# Reshaping a minibinder's interface with a hemerythrin-like protein

The target is a hemerythrin-like domain-containing protein from a Bacteroidota bacterium: MKLEWDEAMSTGVKEVDDAHKLLMVWINKLTVDMRSGNGRKEIFSVLNFLEQYAALHFAHEEGCMLQYQCPSAESNKKAHEEFLEYFKRMKKQIETDGPTVKAVIDIKDAMGNWLKNHIMKTDICLAQCVKDGSTAIDV

The starting design is a 79-residue minibinder: MSAKELRELIPELISELHELLIELLELDDGDEKEEKKLKRELKKIIRKIMKLIKKDPEKDSPKNKYNMKFAKMVMKYIQ

The two are predicted to dock like this:
Amino acid sequence: MKLEWDEAMSTGVKEVDDAHKLLMVWINKLTVDMRSGNGRKEIFSVLNFLEQYAALHFAHEEGCMLQYQCPSAESNKKAHEEFLEYFKRMKKQIETDGPTVKAVIDIKDAMGNWLKNHIMKTDICLAQCVKDGSTAIDV
Amino acid sequence: MSAKELRELIPELISELHELLIELLELDDGDEKEEKKLKRELKKIIRKIMKLIKKDPEKDSPKNKYNMKFAKMVMKYIQ
């Protein structure tokens, strides 16, 4: 499955949208690297960057939701924590068992499905919070 | 340069960084010349972003901290 940006995914906050677009491109990169026959080291480089970037983006998004006093801020933070723990476990499994084609596809599909659902449900709540004008922030 | 000018320029450069990074990630394998060109451009814009953030009186703001961490992360990846 290839992730493609859809304008329905827009939060109305450019910085958040840009981060989501980049995450989608990084997730797609996993299967491109597998198909091109890139080595074990290159796949782990992508996985490590993706984990670090997701954590950075999640922390920033959580800060924005708190600043705008979004009602879903706590549930969003919990979803982020659960995903990062899931990602950590899957990365460790790949380190132990090796980056087989199946293992890489499974993690890519899980991350892609999670990200699409997350964007459509919890991150779009940020756009509504900004429109409601609770507290403005610069982005 | 004024704080207002920095607040306008830094986001534009961050946007260019995103576009260049996506172009690099979607580049077909085997185009080593274009890959090297994109990496050079990425390094230049990253250094400019980091320099401008350091000049910002609000360099420790959440937005500047986020942008600095992102720039450093991309630099580490492309080296």

The site lies on the target's helices. Binder helix 1 rests against target Asp18, Leu22, Val25, Trp26 and Lys29, while helix 3 covers a neighbouring patch that includes Phe49, Tyr53, Leu56 and His60. All structures and binding outcomes here come from computation, and none has been measured.

## Candidate 1: L21Y

Binder Leu21, in helix 1, touches target Leu22. Under L21Y, predicted affinity for the target goes up. Tyrosine keeps that contact and reaches target Trp26 and Phe49, while binder Ile22 gains contacts with target Lys21 and Leu22. The ring probably fills space beside the target's aromatic residues that leucine leaves open. This design becomes the running best.

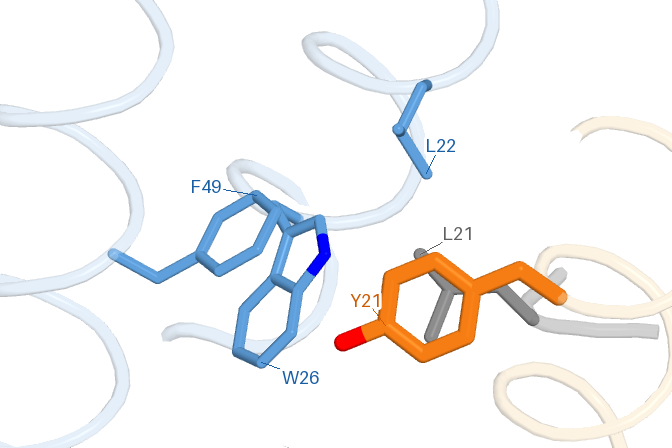
L21Y beside target Leu22, Trp26 and Phe49, with the old side chain gray, the new one orange and target residues blue. Throughout, dashed lines are the polar contacts of just the one model drawn; a bond that most other predictions lack is treated as absent in the text.

## Candidate 2: L25Y

One turn along, binder Leu25 lies against target Val25, Trp26 and Lys29. L25Y seems to hurt predicted binding badly. Tyrosine still meets Trp26 and Lys29, but both it and binder Glu26 lose touch with target Val25, suggesting that the ring fits this spot poorly. Leucine stays.

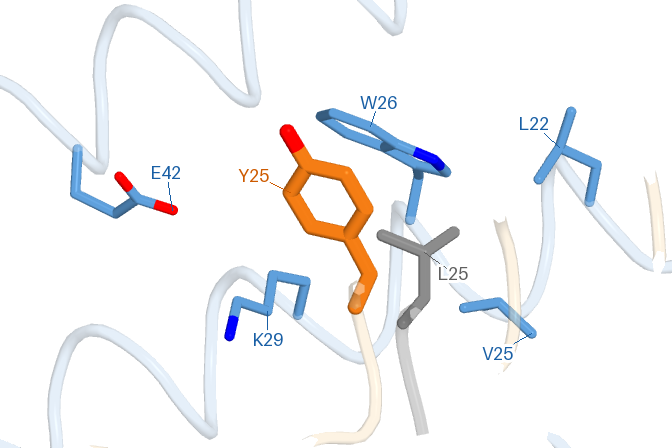
L25Y with target Leu22, Val25, Trp26 and Lys29.

## Candidate 3: Y66F/Y77F

In helix 3, binder Tyr66 contacts target Leu56 and His60, while Tyr77 leans on target Phe49 and hydrogen-bonds to its backbone. The Y66F/Y77F variant is predicted to bind far worse. Both rings keep their packing, and Phe77 adds target Trp26, but the backbone bond disappears. Either missing hydroxyl could matter, and neither change is kept.

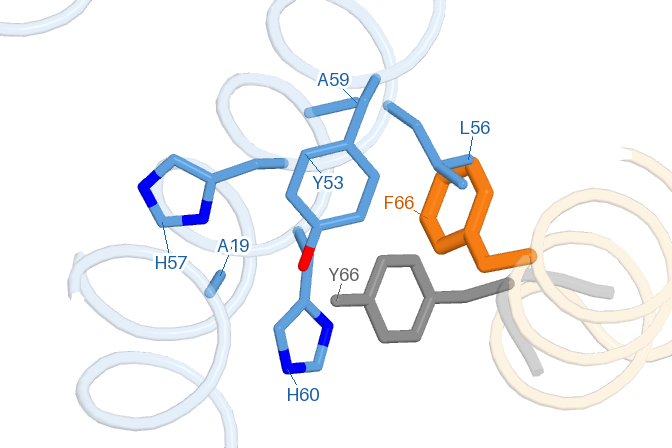
Y66F with target Tyr53, Leu56, His57 and His60.

## Candidate 4: K63R

Binder Lys63, in helix 3, forms a salt bridge with target Glu15. For the K63R variant, modelled binding probably persists unchanged. Arginine makes the same bridge, so either positive side chain appears to serve. The running best keeps lysine.

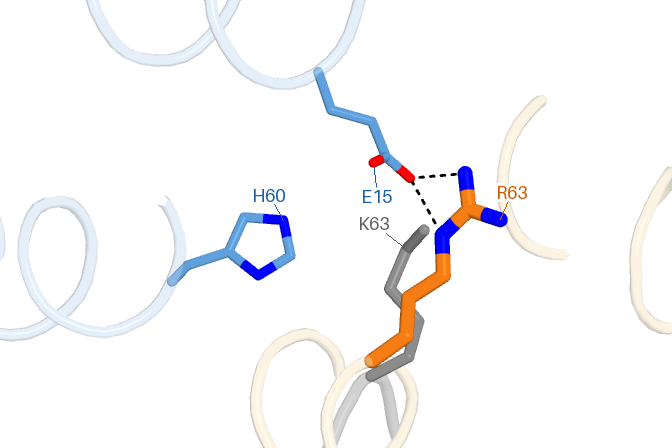
K63R with target Glu15 and His60.

## Candidate 5: K4N

Binder Lys4, early in helix 1, has no lasting contact with the target. The K4N variant is expected to keep roughly the affinity of the running best. Asparagine finds no partner either, which likely explains the result, and it is not adopted.

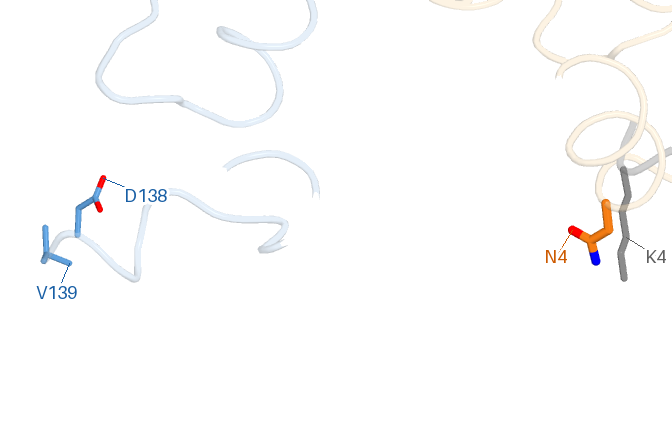
K4N with target Asp138 and Val139.

## Candidate 6: E8N

Binder Glu8, also in helix 1, sits outside the interface. Under E8N, computed affinity holds steady. Asparagine is equally unengaged, suggesting that the negative charge here contributes little. Glutamate remains.

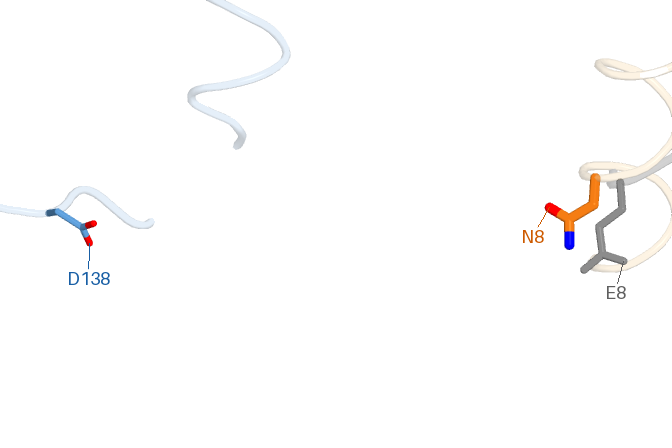
E8N with target Asp138.

## Candidate 7: Y66F

Binder Tyr66, against target Leu56 and His60, now changes alone. Y66F seems to hurt binding in the model and is dropped. Phenylalanine touches the same residues, so the contacts do not explain the loss. Since only the hydroxyl is removed, a polar group may be useful near target His60.

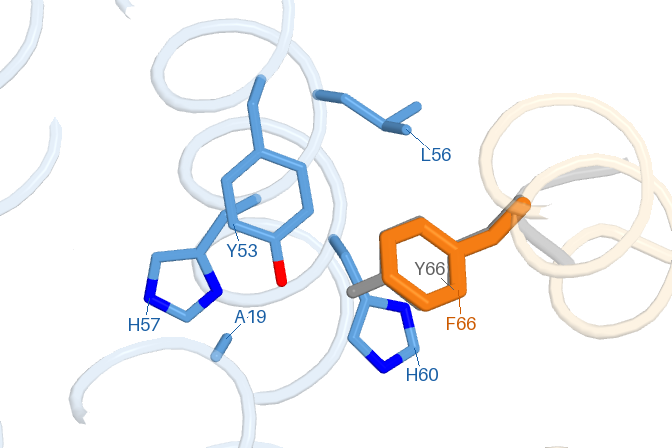
Y66F with target Ala19, Tyr53, Leu56 and His60.

## Candidate 8: K4E/Y77F

Binder Lys4 has no regular partner, whereas Tyr77 engages target Phe49 through packing and a backbone hydrogen bond. The K4E/Y77F variant is predicted to bind worse. Phe77 loses that bond and picks up target Trp26, and binder Asp29 gains a hydrogen bond to target Ser36. Position 77 is the likelier cause because it lies in the interface, but the charge reversal cannot be excluded. Both changes are discarded.

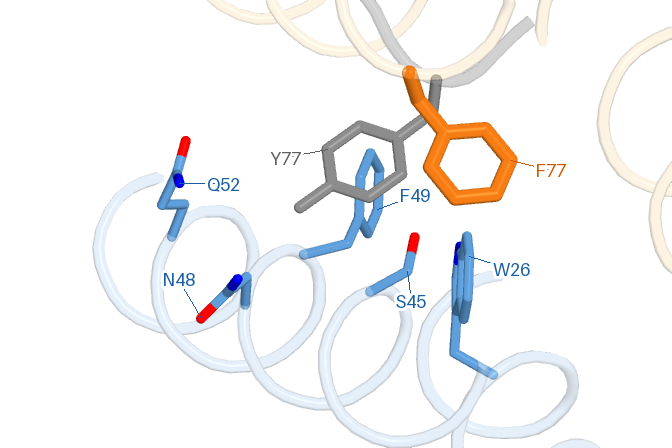
Y77F with target Trp26, Ser45, Asn48, Phe49 and Gln52.

## Candidate 9: Y21H/Y66H

Binder Tyr21 nestles among target Leu22, Trp26 and Phe49, and binder Tyr66 meets target Leu56 and His60. For the Y21H/Y66H variant, computed binding probably stays about level. The histidines preserve these contacts. Elsewhere, binder Asp29 bonds to target Ser36, and binder Ile22 loses target Lys21. Smaller polar rings seem acceptable, though opposing effects could cancel. Both tyrosines stay.

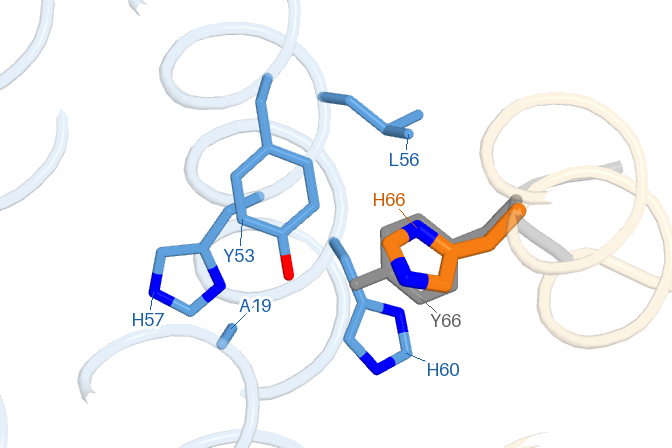
Y66H with target Tyr53, Leu56, His57 and His60.

## Candidate 10: E8H/Y21V

Binder Glu8 makes no consistent contact, while Tyr21 spans target Leu22, Trp26 and Phe49. The E8H/Y21V variant is expected to lose affinity and is set aside. His8 stays unengaged, Val21 misses Phe49, and binder Ile22 loses target Lys21 and Leu22. Valine is plausibly too short, although its effect is not isolated.

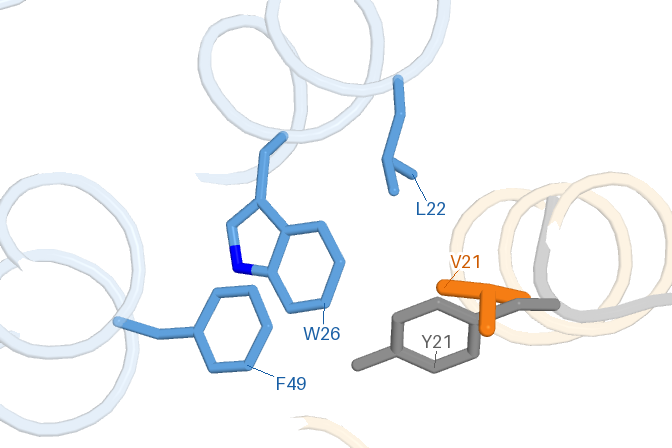
Y21V with target Leu22, Trp26 and Phe49.

## Candidate 11: K55E

Binder Lys55 lies in helix 2, away from the target. Under K55E, predicted affinity is essentially unchanged. Glutamate also makes no lasting contact, so the reversed charge is probably too distant to matter. Lysine is retained.

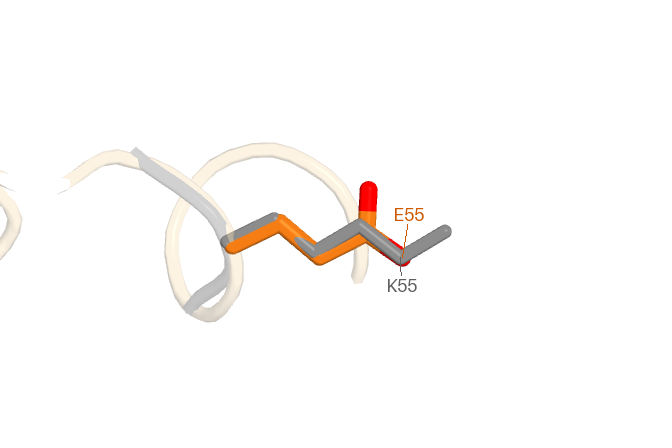
K55E, with no target residue near enough to draw.

## Candidate 12: E8K/Y21W

The changes again fall on unengaged binder Glu8 and on Tyr21, which contacts target Leu22, Trp26 and Phe49. E8K/Y21W seems to hurt modelled binding. Lys8 finds no partner and tryptophan keeps tyrosine's contacts, but binder Ile22 loses target Lys21 and Leu22, and binder Glu26 loses target Val25. The larger ring may push its neighbours away, though E8K could contribute. Neither change is kept.

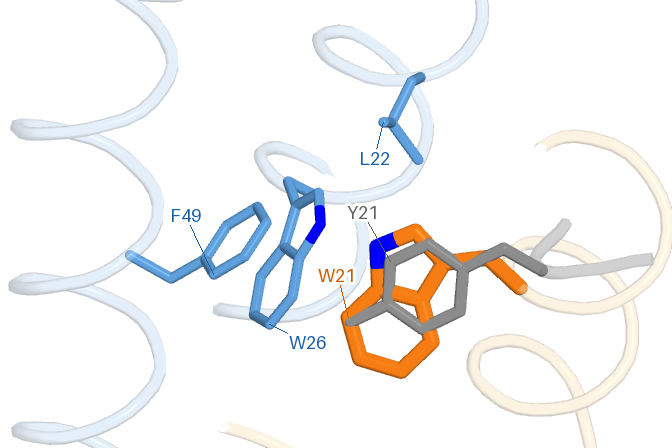
Y21W with target Leu22, Trp26 and Phe49.

## Candidate 13: Y21F/K63R

Binder Tyr21 sits against target Leu22, Trp26 and Phe49, and binder Lys63 pairs with target Glu15. The Y21F/K63R variant is predicted to bind about as well as the running best, which stands. All these contacts survive. Because K63R alone appears neutral, the ring at position 21 probably matters more than its hydroxyl.

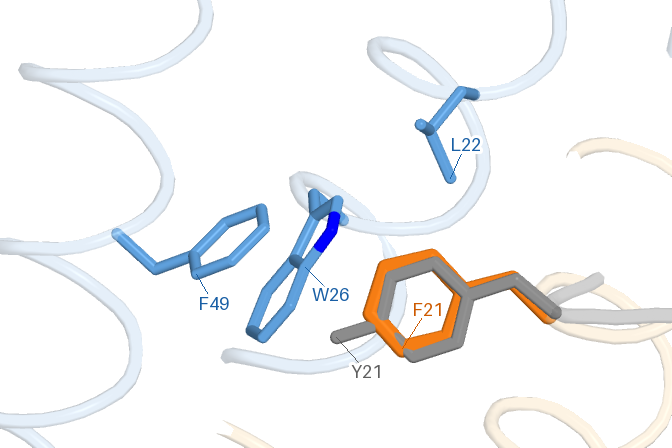
Y21F with target Leu22, Trp26 and Phe49.

## Candidate 14: I22L/L25F

In helix 1, binder Ile22 touches target Lys21, Leu22 and Val25, and binder Leu25 touches target Val25, Trp26 and Lys29. For the I22L/L25F variant, predicted binding deteriorates sharply. The new leucine loses target Lys21, Phe25 trades target Lys29 for Leu22, and binder Glu26 loses target Val25. The resemblance to L25Y suggests that rings fit poorly at position 25, but I22L may share the blame. The pair is dropped.

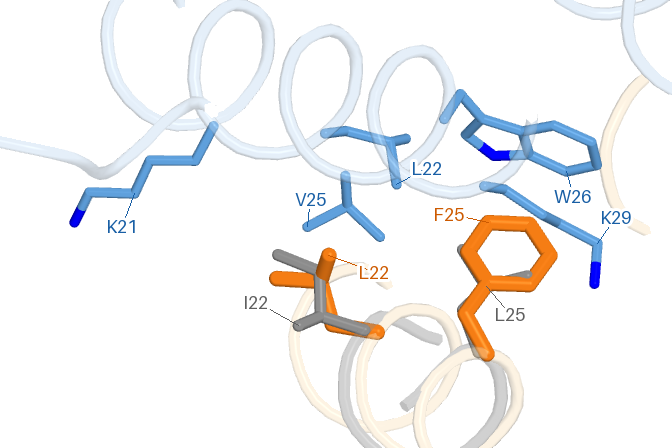
I22L/L25F with target Lys21, Leu22, Val25, Trp26 and Lys29.

## Candidate 15: I22Y

Binder Ile22, bridging target Lys21, Leu22 and Val25, changes on its own. The I22Y variant is expected to lose affinity. Tyrosine holds only Val25, while binder His18 parts from target Leu22 and binder Glu26 from target Val25. A compact, branched side chain seems to let this helix sit closer, and isoleucine stays.

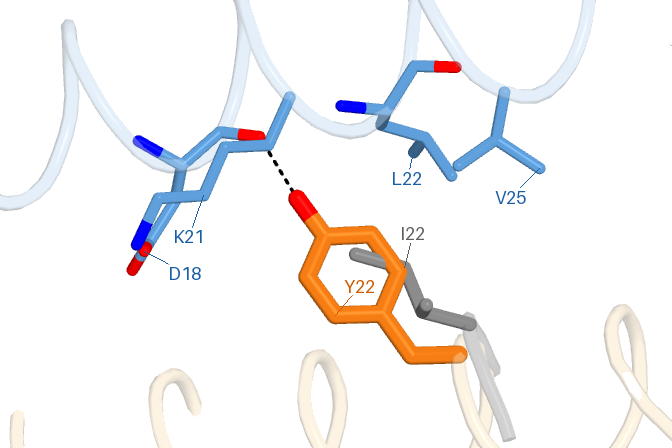
I22Y with target Asp18, Lys21, Leu22 and Val25.

## Candidate 16: H18W

Binder His18, in helix 1, rests on target Asp18 and Leu22 and hydrogen-bonds to target Tyr53. Under H18W, computed affinity goes down steeply. Tryptophan touches all three and target Ala19, but lacks the hydrogen bond. Binder Ser15 also loses its bond to target Lys14, and binder Ile22 loses target Lys21 and Val25. The extra bulk probably disrupts a snug polar fit, and histidine is kept.

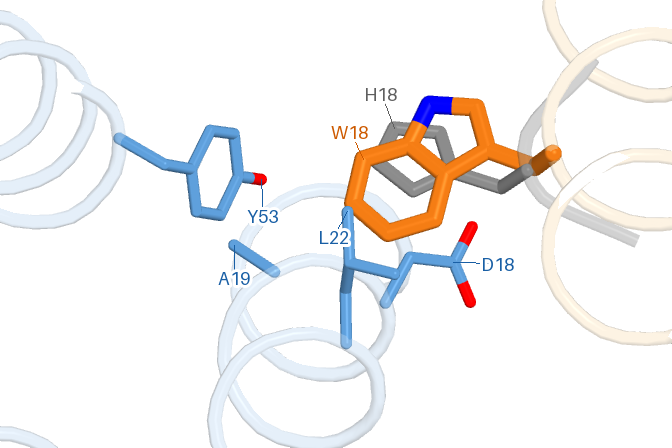
H18W with target Asp18, Ala19, Leu22 and Tyr53.

## Candidate 17: S15K/K63H

Binder Ser15, in helix 1, hydrogen-bonds to target Lys14, and binder Lys63 forms its salt bridge with target Glu15. S15K/K63H seems to hurt predicted binding. Lys15 loses serine's bond and only grazes target Asp18, while His63 replaces the salt bridge with a hydrogen bond. Either loss could be responsible, and neither change goes forward.

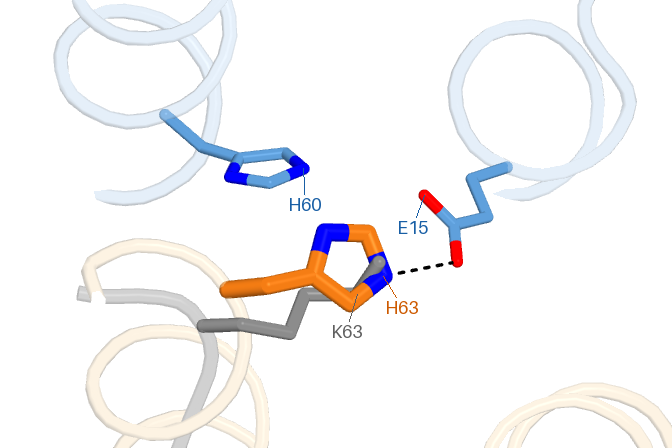
K63H with target Glu15 and His60.

## Candidate 18: D60H/Y66Q

Binder Asp60 occupies a loop with no stable target contact, and binder Tyr66 lies against target Leu56 and His60. The D60H/Y66Q variant is predicted to bind better. The new loop histidine remains unengaged, while Gln66 keeps tyrosine's contacts and adds a hydrogen bond to target His60. Binder Ser15 also gains a hydrogen bond to target Asp18, and binder Glu19 a salt bridge to target Lys14.

Glutamine's flexible amide may suit the target histidine, but the gain cannot be assigned to either change alone. Both enter the running best.

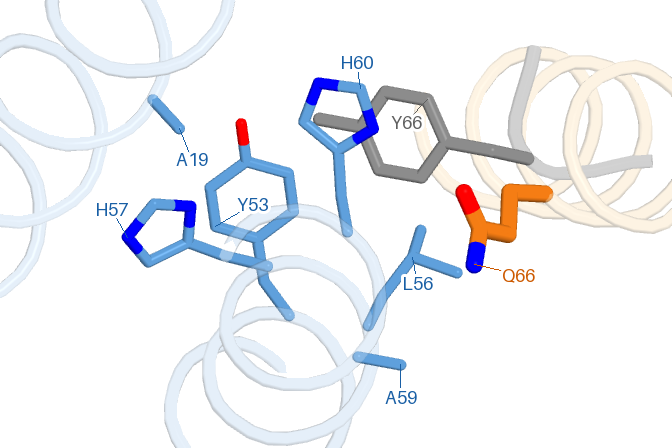
Y66Q with target Tyr53, Leu56, Ala59 and His60.

## Candidate 19: G30A/Y77T

Binder Gly30 is a loop residue outside the interface. Binder Tyr77 now contacts target Trp26 and Phe49 and hydrogen-bonds to the backbone of target Ser45 and Phe49. The G30A/Y77T variant is expected to keep about the same affinity. Ala30 gains no partner, and Thr77 retains the packing without the bonds. Those bonds therefore look dispensable here, so bond loss is a doubtful explanation for the Y77F variants. The running best is unchanged.

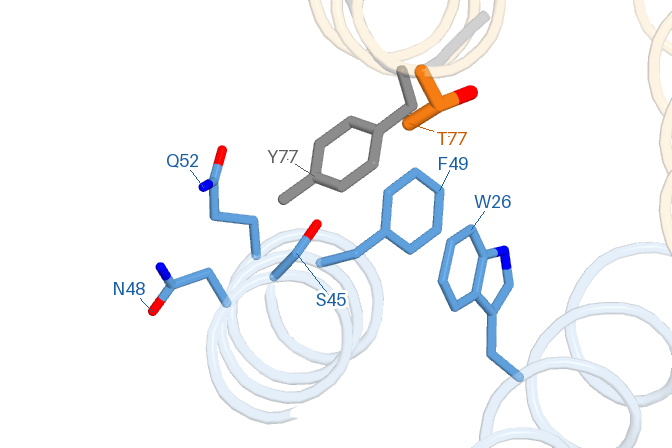
Y77T with target Trp26, Ser45, Asn48, Phe49 and Gln52.

## The best design

The best overall is candidate 18, which carries L21Y/D60H/Y66Q and has a confidently modelled interface. It is predicted to bind better than the starting design.

Its sequence is: MSAKELRELIPELISELHELYIELLELDDGDEKEEKKLKRELKKIIRKIMKLIKKDPEKHSPKNKQNMKFAKMVMKYIQ

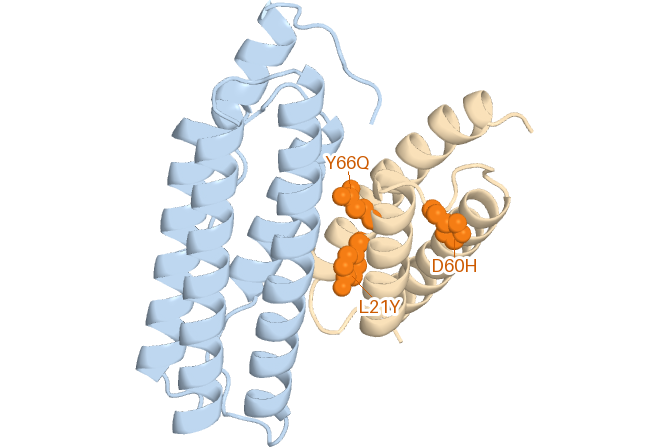
The final complex, with the target pale blue, the binder pale orange and side chains that differ from the start as orange spheres.

## What this target wants from a binder

On binder helix 1, the predictions favor a single aromatic ring at position 21, reaching target Leu22, Trp26 and Phe49. Tyrosine serves, and phenylalanine and histidine appear tolerated, whereas variants with leucine, valine or tryptophan fare worse. Around it, they favor a hydrogen-bonding histidine at 18 and branched aliphatic side chains, isoleucine at 22 and leucine at 25. They argue against tryptophan at 18, tyrosine at 22 and aromatic rings at 25.

On helix 3, they favor a polar side chain at 66 that still packs against target Leu56 and His60, with glutamine, tested only alongside D60H, doing best. Tyrosine or threonine appears acceptable at 77. Phenylalanine is disfavored at 66 and probably at 77. Binder Lys69, Phe70 and Met73 also carry the interface, but their alternatives are untested.

At the edge of the site, the predictions support keeping binder Ser15 near target Lys14 together with a positive residue at 63 for target Glu15. Single changes outside the interface, at binder positions 4, 8 and 55, make little predicted difference.